Researcher: The nanobody covers a patch of bacterial acylphosphatase made of one helix, the neighbouring strands and loops, and the amino terminus.

Target: MATHLHITGIVQGVGYRASFDAEARRLNLSGWVRNRRDGSVEALVDGPAEAIENIIAWSRRGPSLARVTDVHVSVVDSPPPHPGRFEVLPTA

Starting binder: QWQLVESGGGLVQAGGSLRLSCTASGFTFPIFMMGWYRQTAGNEREWVAFIFSRGLKVYADSVEGRFTISRDNAKNTVYLQMNSLKPEDTAVYYCAAREYSRGPQSSPLYWGQGTPVTVSS

A model of the two together, with the target as the first chain:
């Protein structure tokens, strides 16, 4: 199982995806982050318990230029495909 | 040696309420995440709600606004208050838990035996 985030607001073109990637790596999370064509950011995370809670809290703030209006959190059955790796995926 | 002990299932009329509870015991490490899945006959289990050890709550879209999850960390007990029940909520409800893990991989998801809930129209 893994945790899925759908992040909306002014979250593209403001360094959000890169900052998310940096924070996820700092927290030893596995998973990925990507931009979506609709202007949102999408992420999948798994790892240490406190790290998951911390990245969710961080995601609601983001970097200083971002304006996050919502972070929708859900659970998915499959873990990230590469345990121990965090990746930036192509825009979908 | 570990156990997840569920209670609170039963038969209720549509629009009614039930409260499920689950107590975790005998685990080696603290439980960082507890919650509920449900399963209807012939379908895969579906996620309902989880609560993390620091109180963060997450809900499936189908139950958000109707169900409330809460946790008593001192007792390792999680509660699911189910309000405004619909016939579609009829399922076996499974308690689920994860132990604290230090590595980049989460611990396995542990399961209770299930408690049946029937919502009649």
């Amino acid at each position: 199982m893994a945790t899925h985030l759908h992040i909306t607001g002014i979250v593209q073109g403001v360094g959000y995806r890169a900052s998310f990637d940096a924070e996820a790596r700092r927290l030893n999370l596995s998973g990925w982050v990507r931009n979506r064509r609709d202007g949102s950011v999408e992420a999948l995370v798994d790892g240490p318990a406190e790290a998951i809670e911390n990245i969710i809290a961080w995601s609601r703030r983001g970097p200083s230029l971002a304006r996050v209006t919502d972070v929708h959190v859900s659970v998915v059955d499959s873990p990230p495909p590469h345990p121990g790796r965090f990746e930036v995926l192509p825009t979908a | 040696q570990w156990q997840l002990v569920e209670s609170g299932g039963g038969l209720v009329q549509a629009g009614g309420s039930l409260r499920l509870s689950c107590t975790a015991s005998g685990f080696t490490f603290p439980i960082f995440m507890m919650g509920w899945y449900r399963q209807t006959a012939g379908n895969e289990r579906e996620w309902v709600a989880f609560i993390f050890s620091r109180g963060l709550k997450v809900y499936a879209d189908s139950v958000e606004g109707r169900f409330t999850i809460s946790r008593d960390n001192a007792k390792n007990t999680v509660y699911l208050q189910m309000n405004s029940l619909k016939p579609e909520d009829t399922a076996v409800y499974y308690c689920a838990a994860r132990e604290y893990s230090r590595g980049p991989q989460s611990s396995p998801l542990y399961w209770g035996q299930g408690t049946p809930v029937t919502v009649s129209s």

How do they meet?

Modeller: Numbering sequentially along each chain, binder CDR2 lies against the helix around target Glu53, while CDR3 reaches target Met1 and Asp46. All structures and binding effects here are computed, not measured. Each step mutates the baseline, the best binder so far.

Researcher: Do serine 53 to arginine and leucine 56 to tyrosine gain affinity?

Modeller: No, predicted affinity falls sharply. Binder Ser53 grazes target Glu53, and binder Leu56 rests against target Glu53 and Ile56. The variant cannot be placed reliably, so contacts cannot explain the loss. The baseline stays.

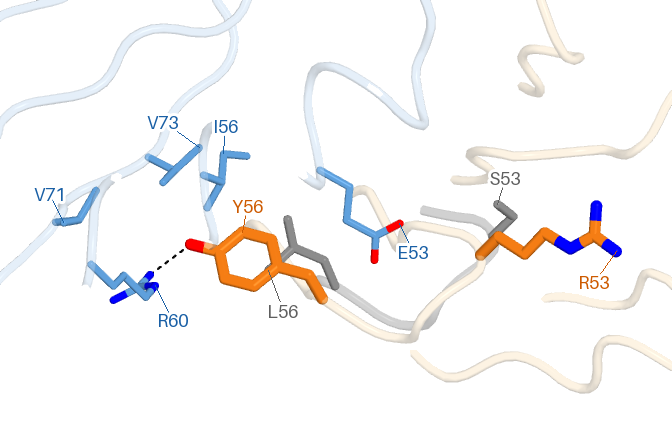
Binder leucine 56 to tyrosine and serine 53 to arginine, old side chains gray and new orange, with target Glu53, Ile56 and Arg60 in blue. Each close-up shows one of several predicted models, with close polar atoms joined by dashes; only those that persist from model to model count as bonds in the text.

Researcher: Good or bad for binding: tyrosine 59 to arginine with leucine 109 to asparagine?

Modeller: Very bad, as modelled, so neither is kept. The binder loses Tyr59's faint touch on target Val73, Leu109's packing against target Met1, and Arg98's salt bridge to target Asp46. Polar asparagine may suit the greasy methionine poorly.

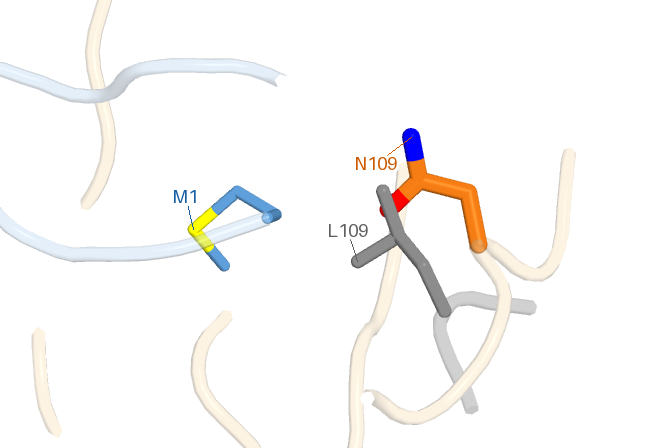
Binder leucine 109 to asparagine, with target Met1.

Researcher: Assess serine 101 to glycine, proline 104 to leucine and leucine 109 to lysine.

Modeller: Likely to lose affinity, so the baseline stands. The binder shifts, with Gly101 still marginal and Leu104 reaching target Val75. Binder Lys109 and Met33 no longer hold target Met1, again suggesting that it prefers nonpolar company, although altered loop flexibility could also matter.

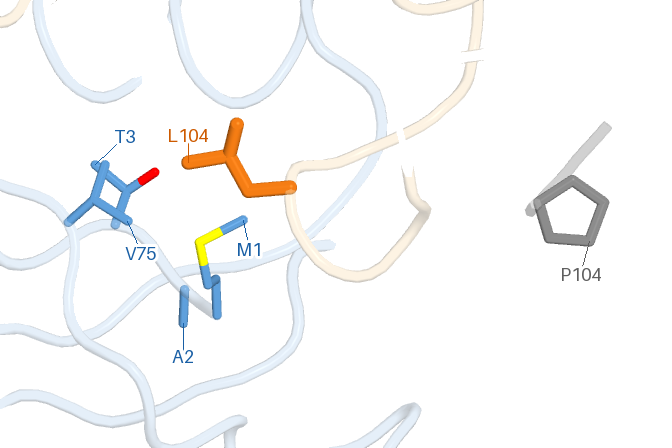
Binder proline 104 to leucine, with target Met1 and Val75, the old binder overlaid on the new pose.

Researcher: Is there an affinity gain from phenylalanine 50 to tyrosine, serine 53 to lysine and arginine 98 to glutamine?

Modeller: No, computed affinity drops, and all are discarded. In a shifted pose, binder positions 50 and 98 release target Met1, and neutral glutamine cannot replace the salt bridge to target Asp46. Binder Lys53, like the serine, only brushes target Glu53.

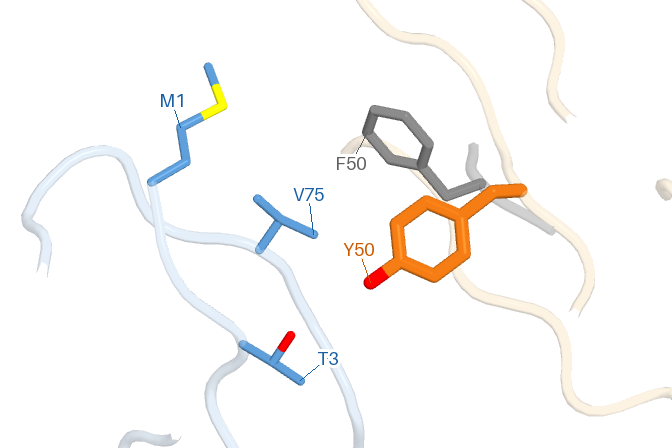
Binder phenylalanine 50 to tyrosine, with target Met1, Thr3 and Val75.

Researcher: Are phenylalanine 52 to tyrosine and leucine 56 to isoleucine good or bad for binding?

Modeller: Good, by prediction, and both enter the baseline. Binder Tyr52 keeps the ring against target Ile52 and Glu53, adds target Ala49, and hydrogen-bonds to target Thr3, presumably through its new hydroxyl. As the pose adjusts, binder Ile56 retains leucine's packing, and both it and binder Ser53 gain hydrogen bonds to target Glu53. Either mutation could be responsible.

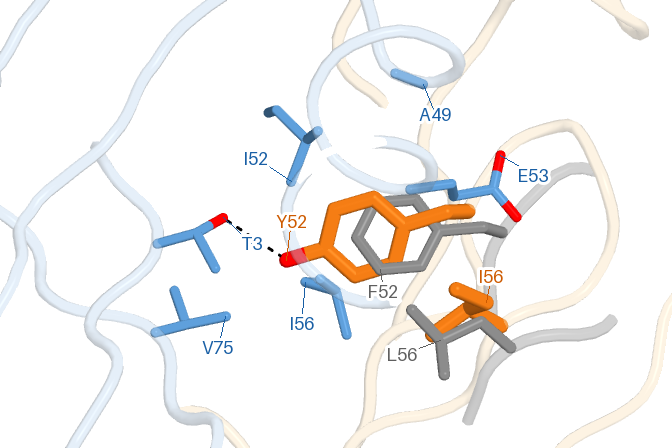
Binder phenylalanine 52 to tyrosine and leucine 56 to isoleucine, with target Thr3, Ile52, Glu53 and Ile56.

Researcher: Is affinity likely to rise or fall with serine 53 to arginine, tyrosine 100 to alanine and glutamine 105 to arginine?

Modeller: It is predicted to fall steeply, so none stays. Binder Arg53 and Arg105 form salt bridges to target Glu50 and Asp46, respectively. But the binder moves, losing Ser53's hydrogen bonds, Tyr52's bond to target Thr3, and Tyr100's packing over target Asp46, Gly47 and Pro48. The new charge pairs apparently cannot compensate.

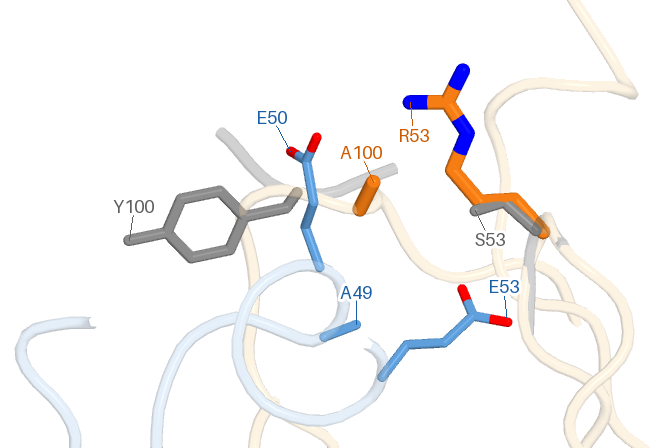
Binder tyrosine 100 to alanine and serine 53 to arginine, with target Ala49, Glu50 and Glu53, the old binder overlaid on the new pose.

Researcher: Do arginine 54 to tyrosine and tyrosine 100 to proline improve affinity?

Modeller: No, modelled affinity is much lower, and the baseline holds. Binder Arg54 pairs with target Glu50 and Glu53 and hydrogen-bonds to target Asn54. Tyrosine lacks that charge and proline may distort CDR3, but without a dependable structure for the variant, both explanations are tentative.

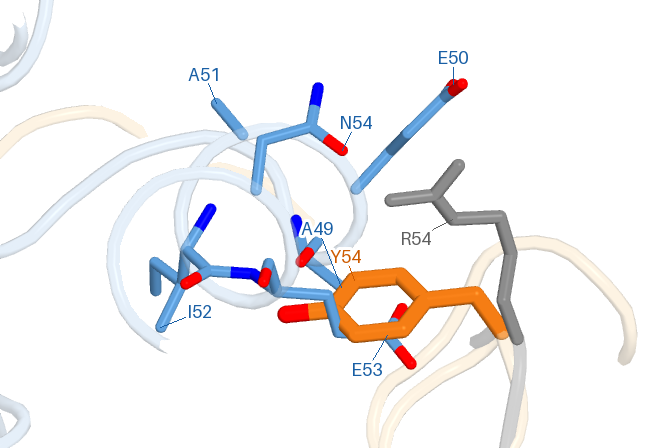
Binder arginine 54 to tyrosine, overlaid on the earlier pose, with target Glu50, Glu53 and Asn54.

Researcher: Good or bad: tyrosine 52 to leucine with arginine 98 to lysine?

Modeller: Very bad for predicted binding, so both are dropped. Binder Leu52 retains target Glu53 but loses target Thr3, Ala49 and Ile52. Binder Lys98 keeps the bridge to target Asp46 but leaves target Met1. Both replacements probably cover too little surface.

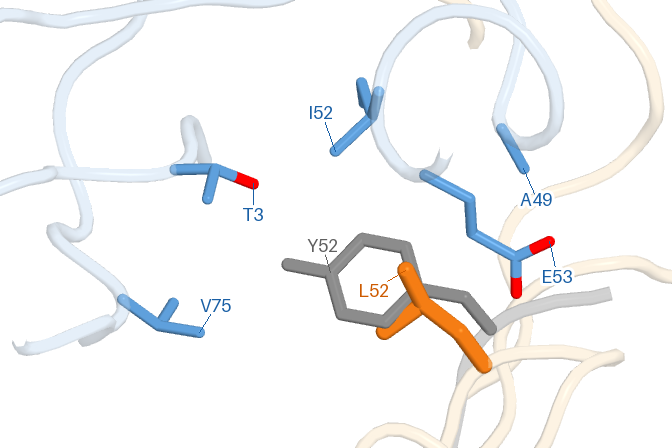
Binder tyrosine 52 to leucine, with target Thr3, Ala49, Ile52 and Glu53.

Researcher: Assess serine 53 to arginine, valine 58 to isoleucine and proline 104 to glutamate.

Modeller: Likely to gain affinity, and this becomes the baseline. Binder Ile58 keeps target Val73 under a larger side chain, and binder Glu104 meets target Asn28, whereas proline had no stable partner. The pose shifts, bringing binder Ile56 onto target Ala57. Yet binder Arg53 only skims target Glu53, and hydrogen bonds from binder positions 52 and 53 vanish, so contacts explain the gain only partly.

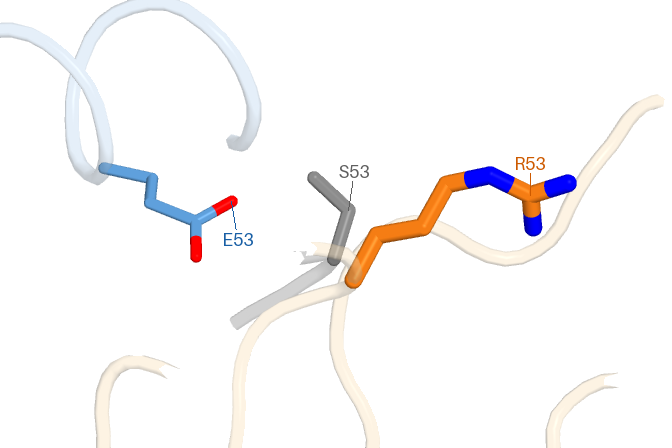
Binder serine 53 to arginine, with target Glu53, the old binder overlaid on the new pose.

Researcher: Are arginine 53 to glutamate and arginine 98 to lysine a gain-of-affinity pair?

Modeller: No, expected affinity drops greatly, and neither is retained. In the baseline, binder Arg53 lies near target Glu53 and binder Arg98 against target Met1. The variant has no trustworthy placement, though the acidic helix might repel another glutamate.

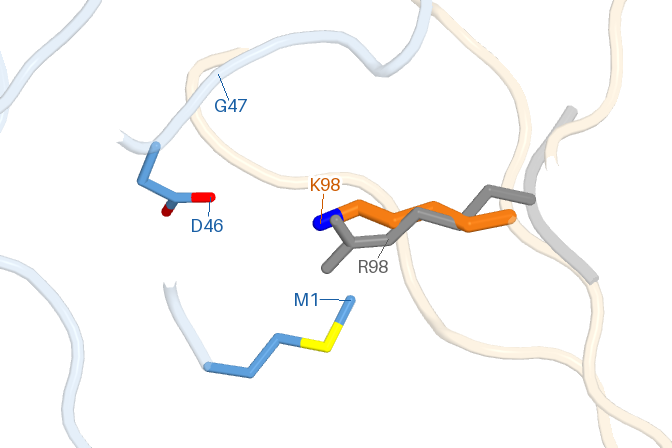
Binder arginine 98 to lysine, overlaid on the earlier pose, with target Met1 and Asp46.

Researcher: Good or bad for binding: arginine 98 to isoleucine with glutamine 105 to methionine?

Modeller: Bad, as computed, so the baseline stays. Binder position 105 trades a light touch on target Pro48 for packing against target Val75, but binder positions 98, 50 and 109 all lose target Met1. Uncovering that methionine may outweigh the new contacts.

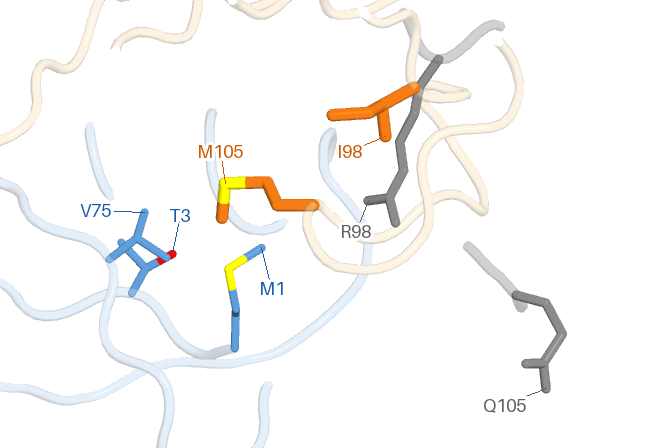
Binder glutamine 105 to methionine and arginine 98 to isoleucine, with target Met1 and Val75, the old binder overlaid on the new pose.

Researcher: Assess changing arginine 54, arginine 98 and glutamate 104 each to asparagine.

Modeller: Likely to lose much affinity, so all are discarded. The mutations remove the binder side chains that meet the target's helix glutamates, Met1 and Asn28, respectively. Short, neutral asparagine cannot make binder Arg54's salt bridges, but no reliable complex emerges to show which loss matters.

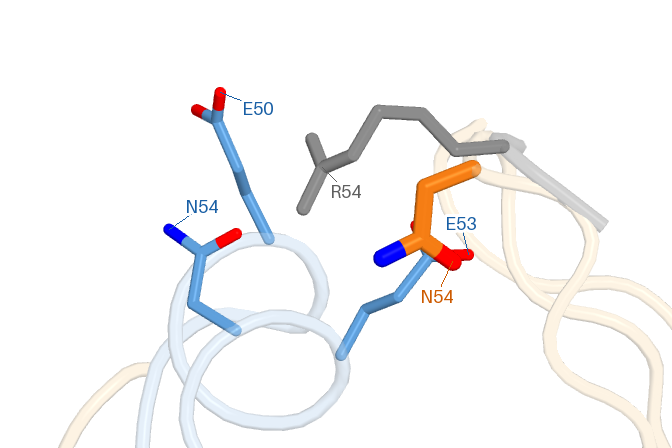
Binder arginine 54 to asparagine, overlaid on the earlier pose, with target Glu50, Glu53 and Asn54.

Researcher: Do isoleucine 56 to histidine and isoleucine 58 to glycine gain affinity?

Modeller: No, predicted affinity is far lower, and both isoleucines stay. Binder His56 hydrogen-bonds to target Arg60 but gives up target Glu53. Binder Gly58, lacking a side chain, scarcely reaches target Val73. Lost nonpolar packing is a plausible cause.

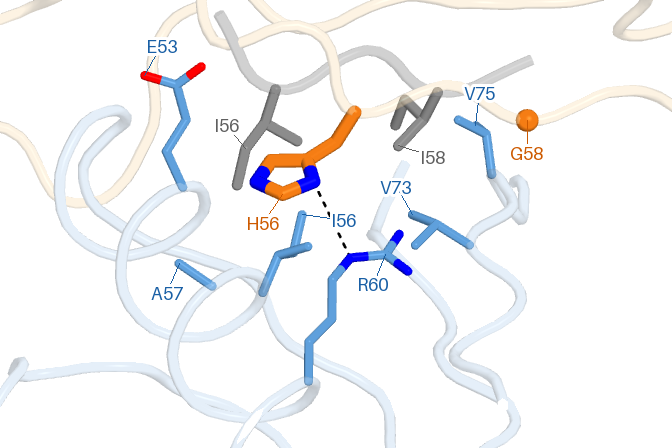
Binder isoleucine 56 to histidine and isoleucine 58 to glycine, with target Glu53, Arg60 and Val73.

Researcher: Good or bad: tyrosine 52 to phenylalanine with isoleucine 56 to leucine?

Modeller: Bad for modelled binding, so this reversal is dropped. Binder Phe52 keeps tyrosine's packing partners, but binder Leu56 loses target Ala57, and both it and binder Gly55 lose backbone hydrogen bonds to target Glu53. Isoleucine may seat the loop better, though its effect is not isolated.

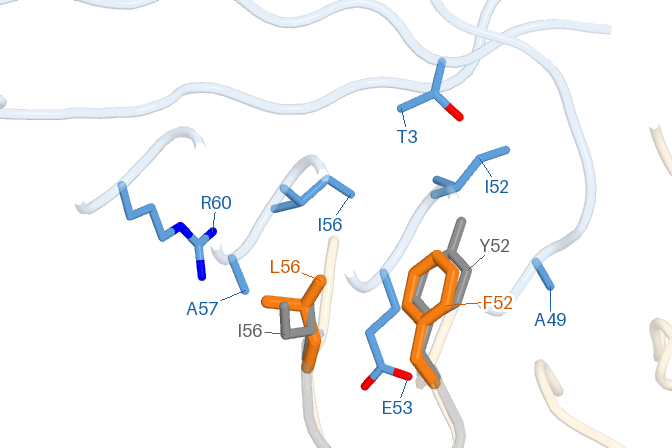
Binder tyrosine 52 to phenylalanine and isoleucine 56 to leucine, with target Ile52, Glu53 and Ala57.

Researcher: Is affinity likely to rise or fall with phenylalanine 50 to tyrosine and isoleucine 58 to tyrosine?

Modeller: It is expected to fall sharply, leaving the baseline unchanged. Binder Phe50 sits against target Met1 and Val75, and binder Ile58 against target Val73. Larger, more polar side chains may fit this greasy patch badly, but the variant's position is too uncertain to tell.

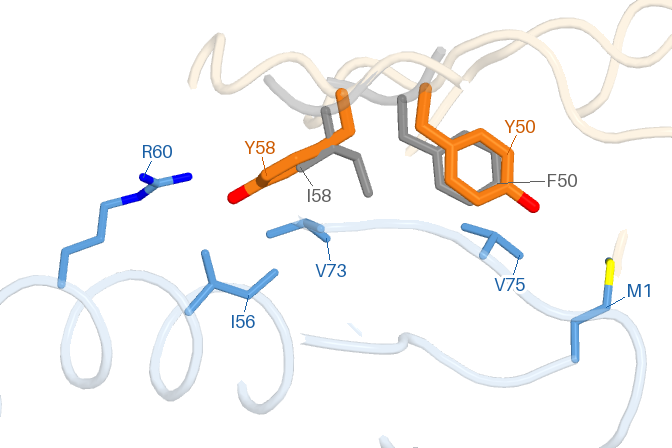
Binder isoleucine 58 to tyrosine and phenylalanine 50 to tyrosine, with target Met1, Val73 and Val75.

Researcher: Is there an affinity gain from phenylalanine 32 to threonine and methionine 33 to leucine?

Modeller: Yes, predicted affinity improves, and both are kept. Binder Thr32 lies against target Glu50 as phenylalanine did, while binder Leu33 stays peripheral, brushing target Met1 as well as Ala49. A small polar residue may suit the charged neighbour, but such similar contacts offer little explanation.

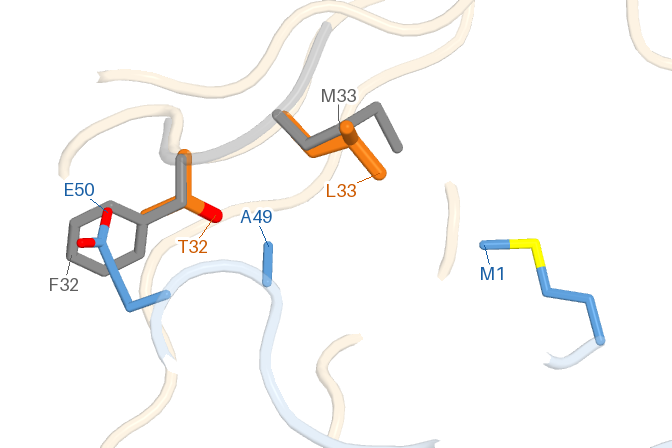
Binder phenylalanine 32 to threonine and methionine 33 to leucine, with target Met1, Ala49 and Glu50.

Researcher: Which design is best overall?

Modeller: This baseline, carrying Thr32, Leu33, Tyr52, Arg53, Ile56, Ile58 and Glu104. Its interface is modelled with confidence, and its predicted binding is far better than at the start.

Final binder: QWQLVESGGGLVQAGGSLRLSCTASGFTFPITLMGWYRQTAGNEREWVAFIYRRGIKIYADSVEGRFTISRDNAKNTVYLQMNSLKPEDTAVYYCAAREYSRGEQSSPLYWGQGTPVTVSS

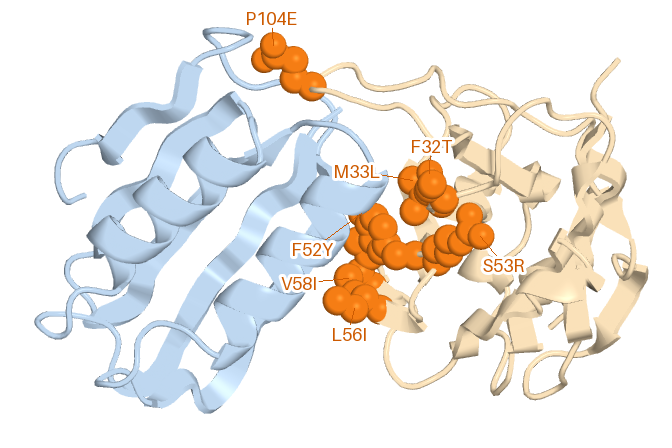
The final complex, target pale blue and binder pale orange, with side chains that differ from the start as orange spheres.

Researcher: What does this target want from a binder?

Modeller: The predictions favor a CDR2 fitted closely to the helix. That means an aromatic ring at binder position 52 over target Ala49 and Ile52, positive Arg54 paired with target Glu53, and a branched nonpolar residue at binder position 56. The binder backbone from 54 to 56 also hydrogen-bonds to that glutamate.

Beside the helix, they favor nonpolar cover from binder Trp47, Phe50 and Ile58 over target Met1, Val73 and Val75. Binder Asp61 and Ser106 add hydrogen bonds to target His72 and Gly47, respectively.

They disfavor variants that remove the binder's ring at 52 or charge at 54, or put tyrosine at 50, glycine or tyrosine at 58, or polar residues at 109. Every variant replacing binder Arg98 also fares worse, although it is not among the final design's main contacts. Because the mutations come in groups, these preferences remain inferences: binder Arg53 appears in two steep predicted losses and also in the best design.